Two sequences open this note: the target, DUF5655 domain-containing protein, and the antibody Fv that serves as the starting design. Residues are numbered sequentially along each chain shown.

Target: MSEELSDFFALPPFKADEALVKLRRDLRELKPLAEKGTGELVRFEWKGLPVIELSLQAGDKPALAVSLAKKPSQRPDWLKQTLSSSADVRKWLDELKRSLKRWDDED

Starting design, heavy and light chains: VH: QVQLVESGGGSVQPGRSLRLSCEASGFTFSTAMMHWVRQPPGKGLEWVSSILSGGGLIAYADSVKGRFTISRDNARNSLYLQMNSLRLEDTAFYYCAKLGPYPPGSENYFDYWGQGTLVTVSS VL: QSVLTQPPSASGTPGQRVTISCSGSSSNFDFGGVYWYQQLPGTAPKLLIYRNNIRASGVPDRFSGSRSGTSASLAISGLRSEDEADYYCAAYDDDQLGVFVFGTGTKVTVL

Here is the predicted structure of the unmutated complex.
């Protein structure tokens, strides 16, 4: 169902806290990702290099702010997105898994 | 305005049960992580339990695990705490709360607390 | 379950700076950082600081927080009589999702 139709059919609001917890669990299962916290963001590293940053966007519309490295490096170029639905999260996870395979193939 | 109103407190003997309720209004309850926090009279704060907005993660303090059950009904804007096998050390004011943001949280955050309901466990 | 340790009391005269320490562990402070709560006598607690040093909405800038490693601090500059209260640090447990912990509490007295 499209994002526009969710308002028309009174779909429940996106539960960003639930999505963050589930995403954290899912990412902890994806080798060789390792979670590193700083208090500002949820971060994951790939073989010691920063590749994922997650945070909750506050305010009236709960959402996830996510960043995915284009390529692992000490200071990567980030692909930044705002995820506002379960469909957005699934698409982002698919992109992450493709990136992990690509990085592993190129390693 | 925002209100969190607890109810269900009272005096009971050890081993008995009580069920606390919290009615929320003035904010979007269905997207908020919610908590129970207790405070024995004259003592410090002790976190008791938390539940995510959809119930996908529930956590308990070690002191209550196995005896207390948190739940929520988003359609009724209600939070609950079922307290079984009550002990003397469970005597406290019990607060329903929306604490600081689940990390990492956003800026311009407000916490919300109820007034507390007293649970007294005595023989 | 982890413990956050605070001194039981602190005091100062009006206008002074008072600091309150909070000792924890990396499993408490790495995920969400440190929260600070104020509890005025006879009232429910109120959030002052989250993520180590971010003031909650409406909190005056004379309240500030900091963290170094497994130690955190709340500072109250320009101490006022209305700051007499109990202060609690708090944190989520990084290893046990959803678990939250309050510190042992510090009573601040304004002399």
């Amino acid at each position: 169902m499209s994002e526009e139709l969710s308002d028309f059919f009174a779909l429940p609001p996106f539960k960003a806290d639930e999505a963050l917890v589930k995403l954290r669990r899912d990412l902890r299962e994806l080798k060789p990702l390792a979670e590193k916290g700083t208090g500002e963001l949820v971060r994951f590293e790939w073989k010691g290099l920063p590749v994922i940053e997650l945070s909750l966007q506050a305010g009236d519309k709960p959402a996830l702010a996510v960043s995915l490295a284009k390529k692992p490096s000490q200071r990567p170029d980030w692909l930044k997105q705002t995820l506002s639905s379960s469909a957005d999260v699934r698409k982002w996870l698919d992109e992450l898994k493709r990136s992990l395979k690509r990085w592993d193939d190129e390693d | 305005q925002v209100q969190l109103v607890e109810s269900g407190g009272g005096s009971v003997q050890p081993g008995r049960s009580l069920r606390l309720s919290c009615e929320a209004s003035g904010f979007t309850f269905s997207t908020a992580m919610m908590h129970w926090v207790r405070q024995p009279p004259g003592k410090g704060l002790e976190w008791v339990s938390s539940i995510l907005s959809g119930g996908g993660l529930i956590a308990y303090a070690d002191s209550v695990k196995g005896r207390f059950t948190i739940s929520r009904d988003n359609a009724r804007n209600s939070l609950y705490l079922q307290m079984n096998s009550l002990r003397l050390e469970d005597t406290a004011f019990y607060y329903c709360a929306k604490l600081g943001p689940y990390p990492p949280g956003s800026e311009n955050y407000f916490d919300y607390w109820g007034q507390g309901t007293l649970v007294t466990v005595s023989s | 379950q982890s413990v956050l340790t605070q001194p039981p009391s602190a005091s100062g005269t009006p206008g002074q700076r008072v600091t309150i320490s909070c000792s924890g562990s990396s499993s408490n402070f790495d995920f969400g950082g440190v929260y600070w709560y104020q509890q005025l006598p006879g009232t429910a607690p109120k959030l002052l600081i989250y993520r180590n040093n971010i003031r909650a909405s409406g909190v005056p800038d004379r309240f500030s927080g900091s963290r170094s490693g497994t130690s955190a601090s709340l500072a109250i500059s320009g101490l006022r009589s209305e700051d007499e209260a109990d202060y609690y640090c708090a944190a989520y447990d990084d290893d046990q999702l959803g678990v939250f912990v309050f510190g042992t509490g510090t009573k601040v007295t304004v002399l």

The site combines a charged helix with neighboring loops and strands. On the helix, target Asp17 and Glu18 are acidic, Arg24 and Arg28 are basic, and Val21 offers a nonpolar patch between them. In the starting model, heavy-chain Leu52 and Leu57 pack on the helix, while heavy-chain residues 53 to 56 hydrogen-bond to Asp17 and Glu18. Heavy-chain Pro104 lies against target Glu40, Leu41, Val42 and Ser55. The light chain reaches Arg24 and Arg28 through Asp94, and the loop around Gly39 and Glu40 through Asp30 and Arg51.

All structures and binding changes described here are computed with a structure prediction model; none is measured in the lab. Each trial mutates the best design so far, called the template.

**Trial 1: heavy-chain Thr31Lys + Leu57Phe**

Trial 1 combines heavy-chain Thr31Lys and Leu57Phe. The pair ranks far worse than the template, which stays as it is. In the template, Thr31 sits against target Pro62 and Leu57 against Val21. The model finds no reliable placement for the variant, so its new contacts cannot be read. Lysine puts a charge beside nonpolar Pro62, which may contribute, but the trial does not separate the two mutations.

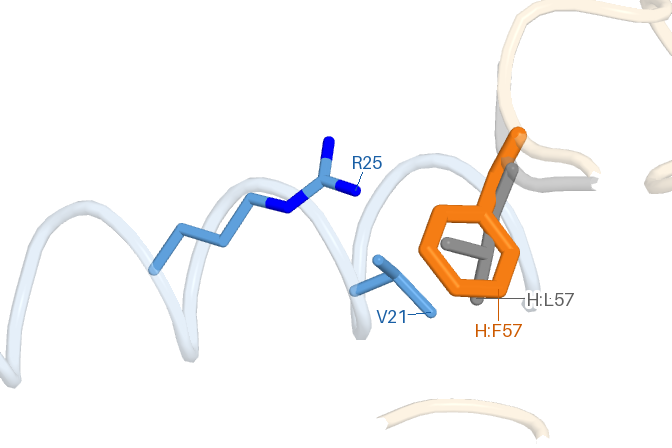
Heavy-chain Leu57Phe laid onto the earlier design's pose, with the old side chain gray, the new one orange and target Val21 and Arg25 blue. Here and below, any dashes link polar atoms that lie close in one sampled model; the text counts only contacts that most of the models share.

**Trial 2: heavy-chain Leu52Arg + light-chain Leu97Tyr**

Here heavy-chain Leu52Arg is joined by light-chain Leu97Tyr. The double mutant is expected to reduce affinity sharply, and the template is kept. Leu52 packs on target Asp17, Glu18 and Val21; light-chain Leu97 makes only slight contact with Arg24, Arg25 and Arg28. Arginine could in principle pair with the two acids, yet no dependable pose emerges. Losing a nonpolar partner for Val21 may matter, though either mutation could be responsible.

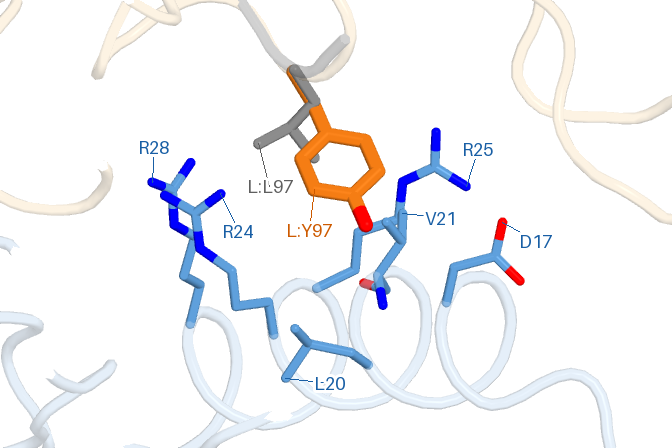
Light-chain Leu97Tyr laid onto the earlier design's pose, with target Asp17, Leu20, Val21, Arg24, Arg25 and Arg28.

**Trial 3: heavy-chain Pro104Ile**

Heavy-chain Pro104Ile is tested alone. It underperforms the template in silico by a wide margin and is not carried forward. Pro104 packs on target Glu40, Leu41, Val42 and Ser55, and its backbone hydrogen-bonds with that of Leu56. Isoleucine is also nonpolar, but the model cannot place the variant with confidence. Nonpolar character alone therefore seems insufficient here; proline's rigidity may be part of what counts.

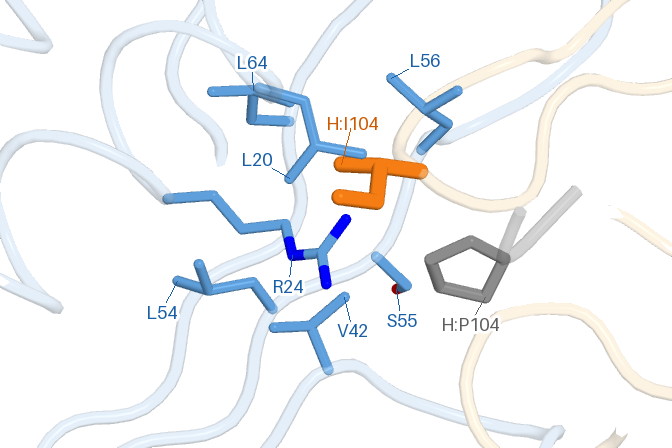
Heavy-chain Pro104Ile laid onto the earlier design's pose, with target Leu20, Arg24, Val42, Leu54, Ser55, Leu56 and Leu64.

**Trial 4: heavy-chain Pro104His**

The same position now receives histidine, again as a single mutation. Pro104His ranks far worse, leaving the template unchanged. The contacts at stake are those of the previous trial: packing on target Glu40 through Val42 and Ser55, plus the backbone pairing with Leu56. Histidine is polar and aromatic where isoleucine is aliphatic, yet the complex is again left without a trustworthy pose. Both results fit the idea that proline's rigidity helps this loop.

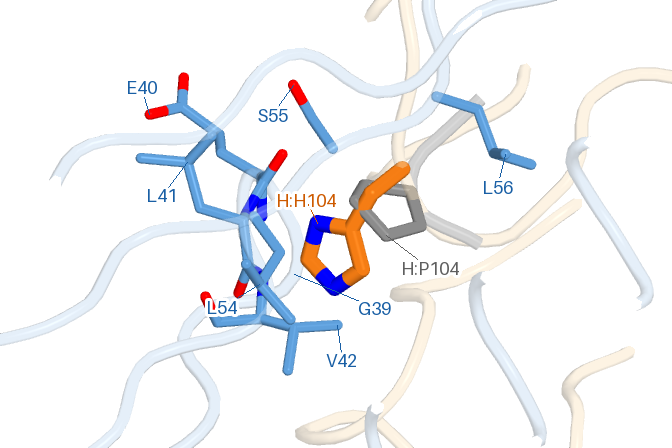
Heavy-chain Pro104His laid onto the earlier design's pose, with target Gly39, Glu40, Leu41, Val42, Leu54, Ser55 and Leu56.

**Trial 5: heavy-chain Gly56Pro**

Heavy-chain Gly56Pro is a single mutation in the loop facing the helix. It is expected to reduce affinity greatly, so Gly56 remains in the template. The glycine's backbone hydrogen-bonds to target Glu18, alongside similar bonds from Gly54 and Gly55. With proline, the predicted arrangement is too uncertain to interpret. Proline is stiffer and lacks a backbone N–H group, so it probably disturbs this hydrogen-bonded stretch.

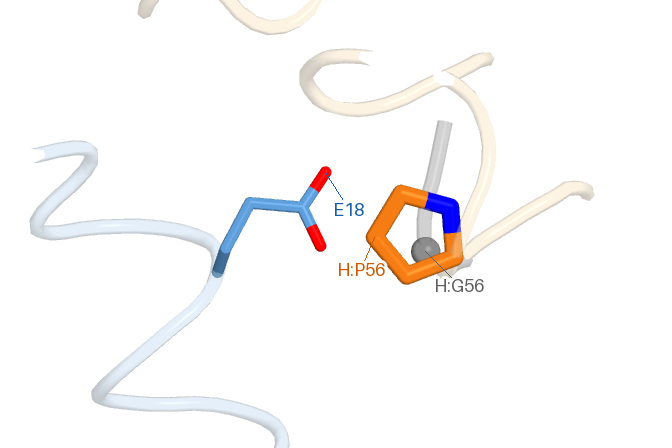
Heavy-chain Gly56Pro laid onto the earlier design's pose, with target Glu18.

**Trial 6: heavy-chain Leu57Phe + Pro103Phe + Tyr109Leu**

Three heavy-chain mutations come together: Leu57Phe, Pro103Phe and Tyr109Leu. The combination outperforms the template in silico and becomes the new template. Phe57 extends Leu57's contact with target Val21 to Glu18, Lys22 and Arg25. Phe103 packs on Asp17, Leu20, Val21 and Leu56, where Pro103 hardly makes contact. Residue 109 has no steady contact before or after. The larger aromatic surfaces probably help, although their shares cannot be separated. Leu57Phe also appears in trial 1, so its effect may depend on its companions.

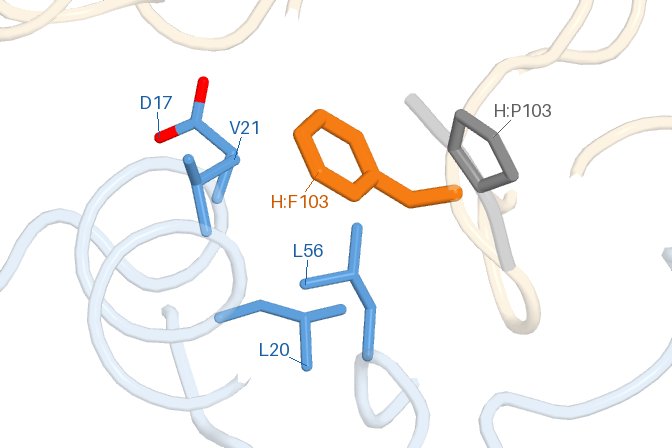
Heavy-chain Pro103Phe with target Asp17, Leu20, Val21 and Leu56.

**Trial 7: heavy-chain Gly56Asp + Gly100Leu**

Heavy-chain Gly56Asp and Gly100Leu are introduced together. This pair ranks better and is carried forward. Asp56 keeps the backbone hydrogen bond to target Glu18, but also brings a like charge close to it. Leu100, like Gly100, has no steady target contact. The pose shifts: Thr31 now packs on Pro13 and Pro62, and Ser53 on Lys15, while Phe103 leaves Asp17 and Leu20. These contacts do not clearly explain the gain.

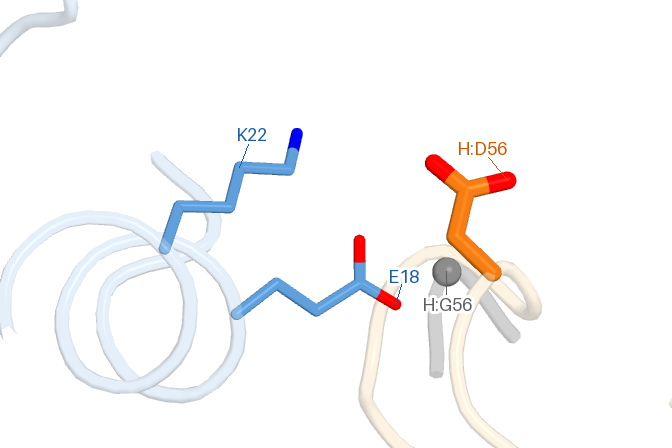
Heavy-chain Gly56Asp with target Glu18 and Lys22.

**Trial 8: heavy-chain Thr31Ile + Gly54Ser**

This trial pairs heavy-chain Thr31Ile with Gly54Ser. It is expected to reduce affinity by a large margin, and neither mutation is kept. Ile31 retains contact with target Pro62 but loses Pro13. Ser54 keeps the backbone hydrogen bond to Glu18, adds one from its side chain and packs on Lys15. In the shifted pose, however, Gly55 loses its own bond to Glu18, and Pro101 leaves Leu56 and Ala58. The added polar contact apparently does not make up for these losses.

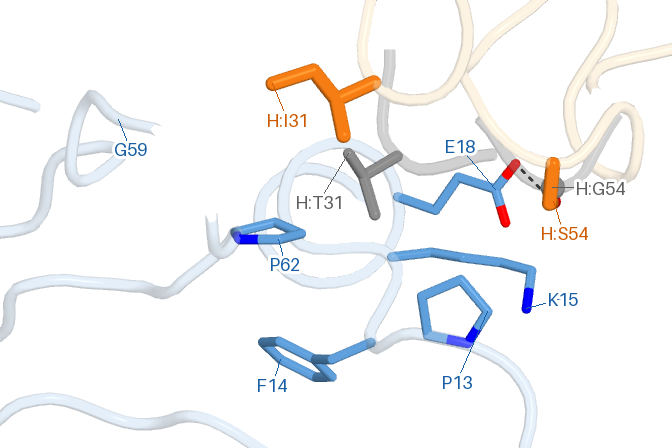
Heavy-chain Thr31Ile and Gly54Ser with target Pro13, Phe14, Lys15, Glu18, Gly59 and Pro62.

**Trial 9: heavy-chain Tyr102Glu**

Heavy-chain Tyr102Glu replaces an aromatic side chain with an acidic one. Alone, it is expected to enhance affinity, and it enters the template. Tyr102 packs on target Leu20 and Val21 and hydrogen-bonds to the backbone of Asp17; Glu102 instead forms a salt bridge with Arg24. The pose moves, bringing Phe103 onto Arg24 and Leu52 back onto Val21, while Thr31 loses both prolines. Opposite charge at Arg24 is a likely reason for the gain.

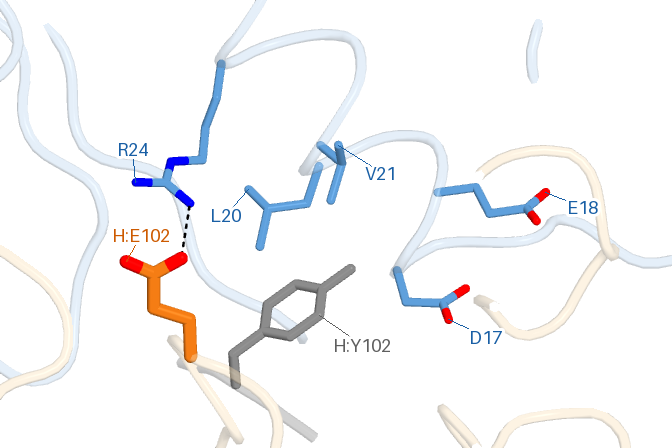
Heavy-chain Tyr102Glu with target Asp17, Glu18, Leu20, Val21 and Arg24.

**Trial 10: heavy-chain Ser106Val + light-chain Asp94Gly**

Heavy-chain Ser106Val is combined with light-chain Asp94Gly. The pair ranks far worse, and the template stands. Ser106 has only a faint contact with target Ala58, whereas Asp94 hydrogen-bonds to Arg28 through its backbone. The variant's binding pose is not resolved with confidence. Removing an acidic side chain near basic Arg28 may hurt, but the trial cannot assign the loss to either position.

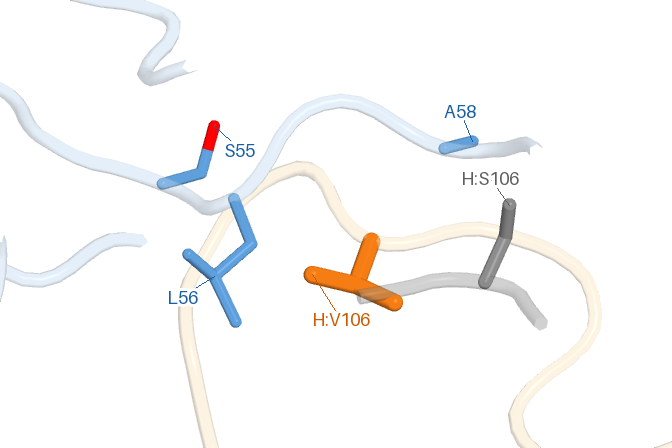
Heavy-chain Ser106Val with target Ser55, Leu56 and Ala58.

**Trial 11: heavy-chain Met33Ile + light-chain Gly32Asp**

The next pair is heavy-chain Met33Ile and light-chain Gly32Asp. In silico it falls far below the template, which is retained. Neither original residue has a steady target contact, and the model offers no firm pose for the variant. The contacts leave this result unexplained.

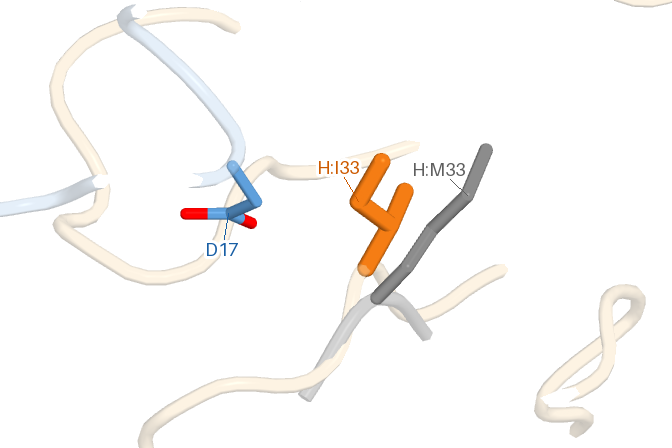
Heavy-chain Met33Ile with target Asp17.

**Trial 12: heavy-chain Met33Lys + Asn108Tyr + light-chain Asp30Ser**

Heavy-chain Met33Lys and Asn108Tyr are joined by light-chain Asp30Ser. Together they are expected to reduce affinity strongly, so none is adopted. Lys33 gains a salt bridge with target Glu40, but the pose shifts and Glu102 loses its own with Arg24. Phe103 also leaves Arg24 and Val42, and Ser30 lacks Asp30's backbone pairing with Thr38. Tyr108 gives up a slight contact with Leu56. The new charge pair seems not to repay what is lost elsewhere.

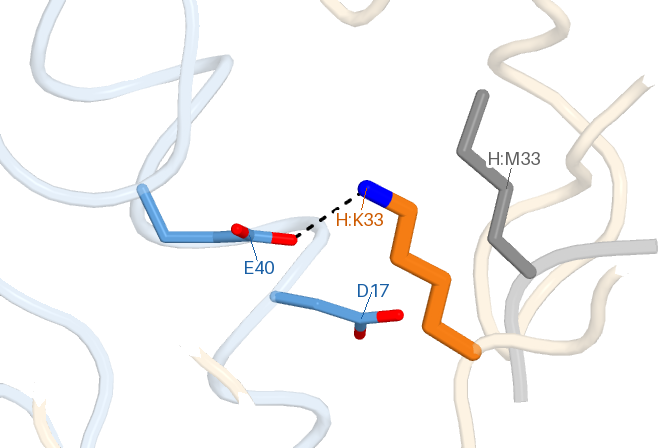
Heavy-chain Met33Lys with target Asp17 and Glu40.

**Trial 13: heavy-chain Phe57Ala + light-chain Asp30Ser**

Heavy-chain Phe57Ala is tried with light-chain Asp30Ser. The double mutant ranks worse, and the template does not change. Phe57 packs on target Glu18, Val21 and Arg25; Ala57 has no steady contact. Ser30 again lacks the backbone pairing with Thr38. Heavy-chain Ile58 picks up Val21, but light-chain Leu97 lets go of it. Alanine is probably too small to replace the aromatic surface, though Asp30Ser may share the blame.

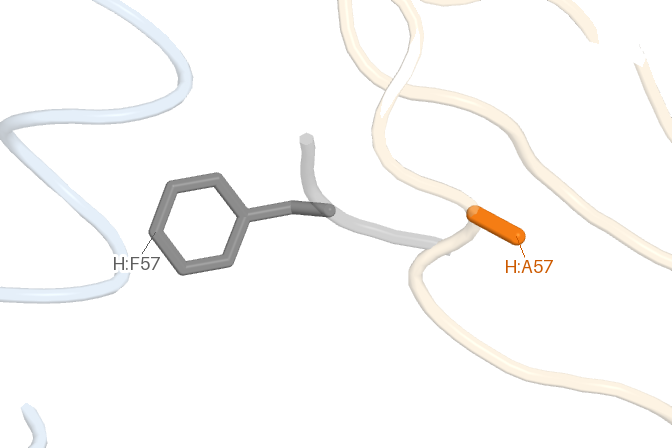
Heavy-chain Phe57Ala, with the old binder laid onto the new pose and no target residue close enough to be drawn.

**Trial 14: heavy-chain Phe57Leu + Phe103Pro + light-chain Phe31Ala**

Three phenylalanines change at once: heavy-chain Phe57Leu and Phe103Pro, with light-chain Phe31Ala. The set underperforms severely in silico and is dropped. Phe57 covers target Glu18, Val21 and Arg25; Phe103 covers Arg24, Glu40, Leu41 and Val42; light-chain Phe31 covers Glu35, Lys36 and Gly37. The variant has no well-defined predicted pose. Loss of aromatic surface is a plausible cause, without showing which residue matters most.

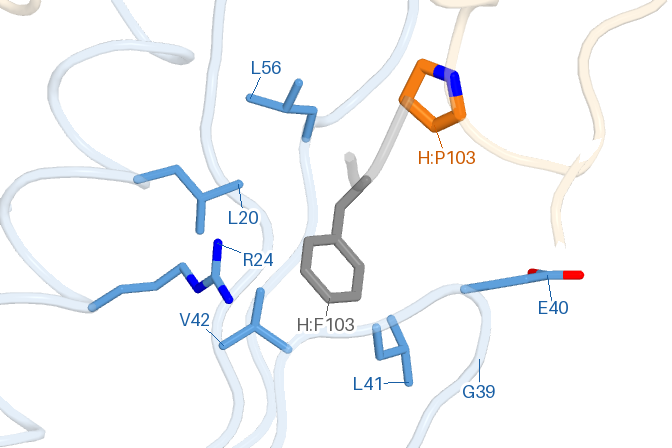
Heavy-chain Phe103Pro laid onto the earlier design's pose, with target Leu20, Arg24, Gly39, Glu40, Leu41, Val42 and Leu56.

**Trial 15: heavy-chain Ser30Thr + light-chain Asp30Asn**

Heavy-chain Ser30Thr is paired with light-chain Asp30Asn. The pair ranks better and replaces the template. Thr30 makes at most a light contact with target Lys15, and Asn30 keeps the backbone pairing with Thr38. Light-chain Arg51 loses its side-chain hydrogen bond to the backbone of Gly39. The contacts do not account for the improvement.

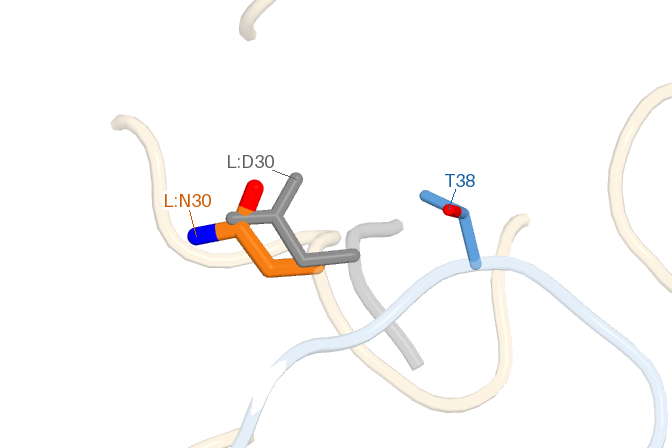
Light-chain Asp30Asn with target Thr38.

**The final design and what the target wants**

The design from trial 15 is the overall best, and it ranks far better than the starting design in silico.

Final design, heavy and light chains: VH: QVQLVESGGGSVQPGRSLRLSCEASGFTFTTAMMHWVRQPPGKGLEWVSSILSGGDFIAYADSVKGRFTISRDNARNSLYLQMNSLRLEDTAFYYCAKLLPEFPGSENLFDYWGQGTLVTVSS VL: QSVLTQPPSASGTPGQRVTISCSGSSSNFNFGGVYWYQQLPGTAPKLLIYRNNIRASGVPDRFSGSRSGTSASLAISGLRSEDEADYYCAAYDDDQLGVFVFGTGTKVTVL

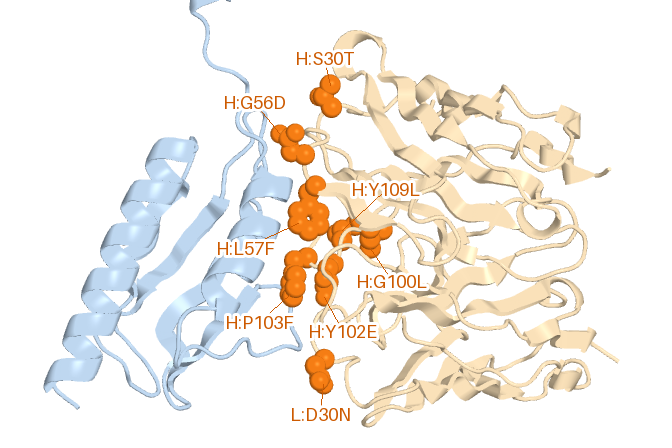
The whole final complex, with the target pale blue, the binder pale orange and the side chains that differ from the start as orange spheres.

The predictions favor a heavy chain that holds the acidic end of the target helix through its backbone. Residues 53 to 56 hydrogen-bond to Asp17 and Glu18; proline at 56 is best avoided, while aspartate is tolerated there. Position 52 appears to suit nonpolar leucine, and position 57 a large aromatic that covers Val21, though both were tested only in combinations.

At heavy-chain 102, an acid facing Arg24 is favored, with the clearest support because it was tested alone. Phenylalanine at 103 is a good candidate for the surface formed by Arg24, Leu41 and Val42. Proline at 104 looks worth keeping, since isoleucine and histidine each fail alone in the starting design.

On the light chain, the models favor keeping the backbone pairing of residue 30 with Thr38, Phe31 against Glu35 and Lys36, Arg51 beside Glu40, and Asp94 near Arg28. The evidence for these is weaker, because changes there were combined or never tried. An added polar or charged contact, as with Ser54 or Lys33, is no assurance of better predicted binding when other contacts are lost.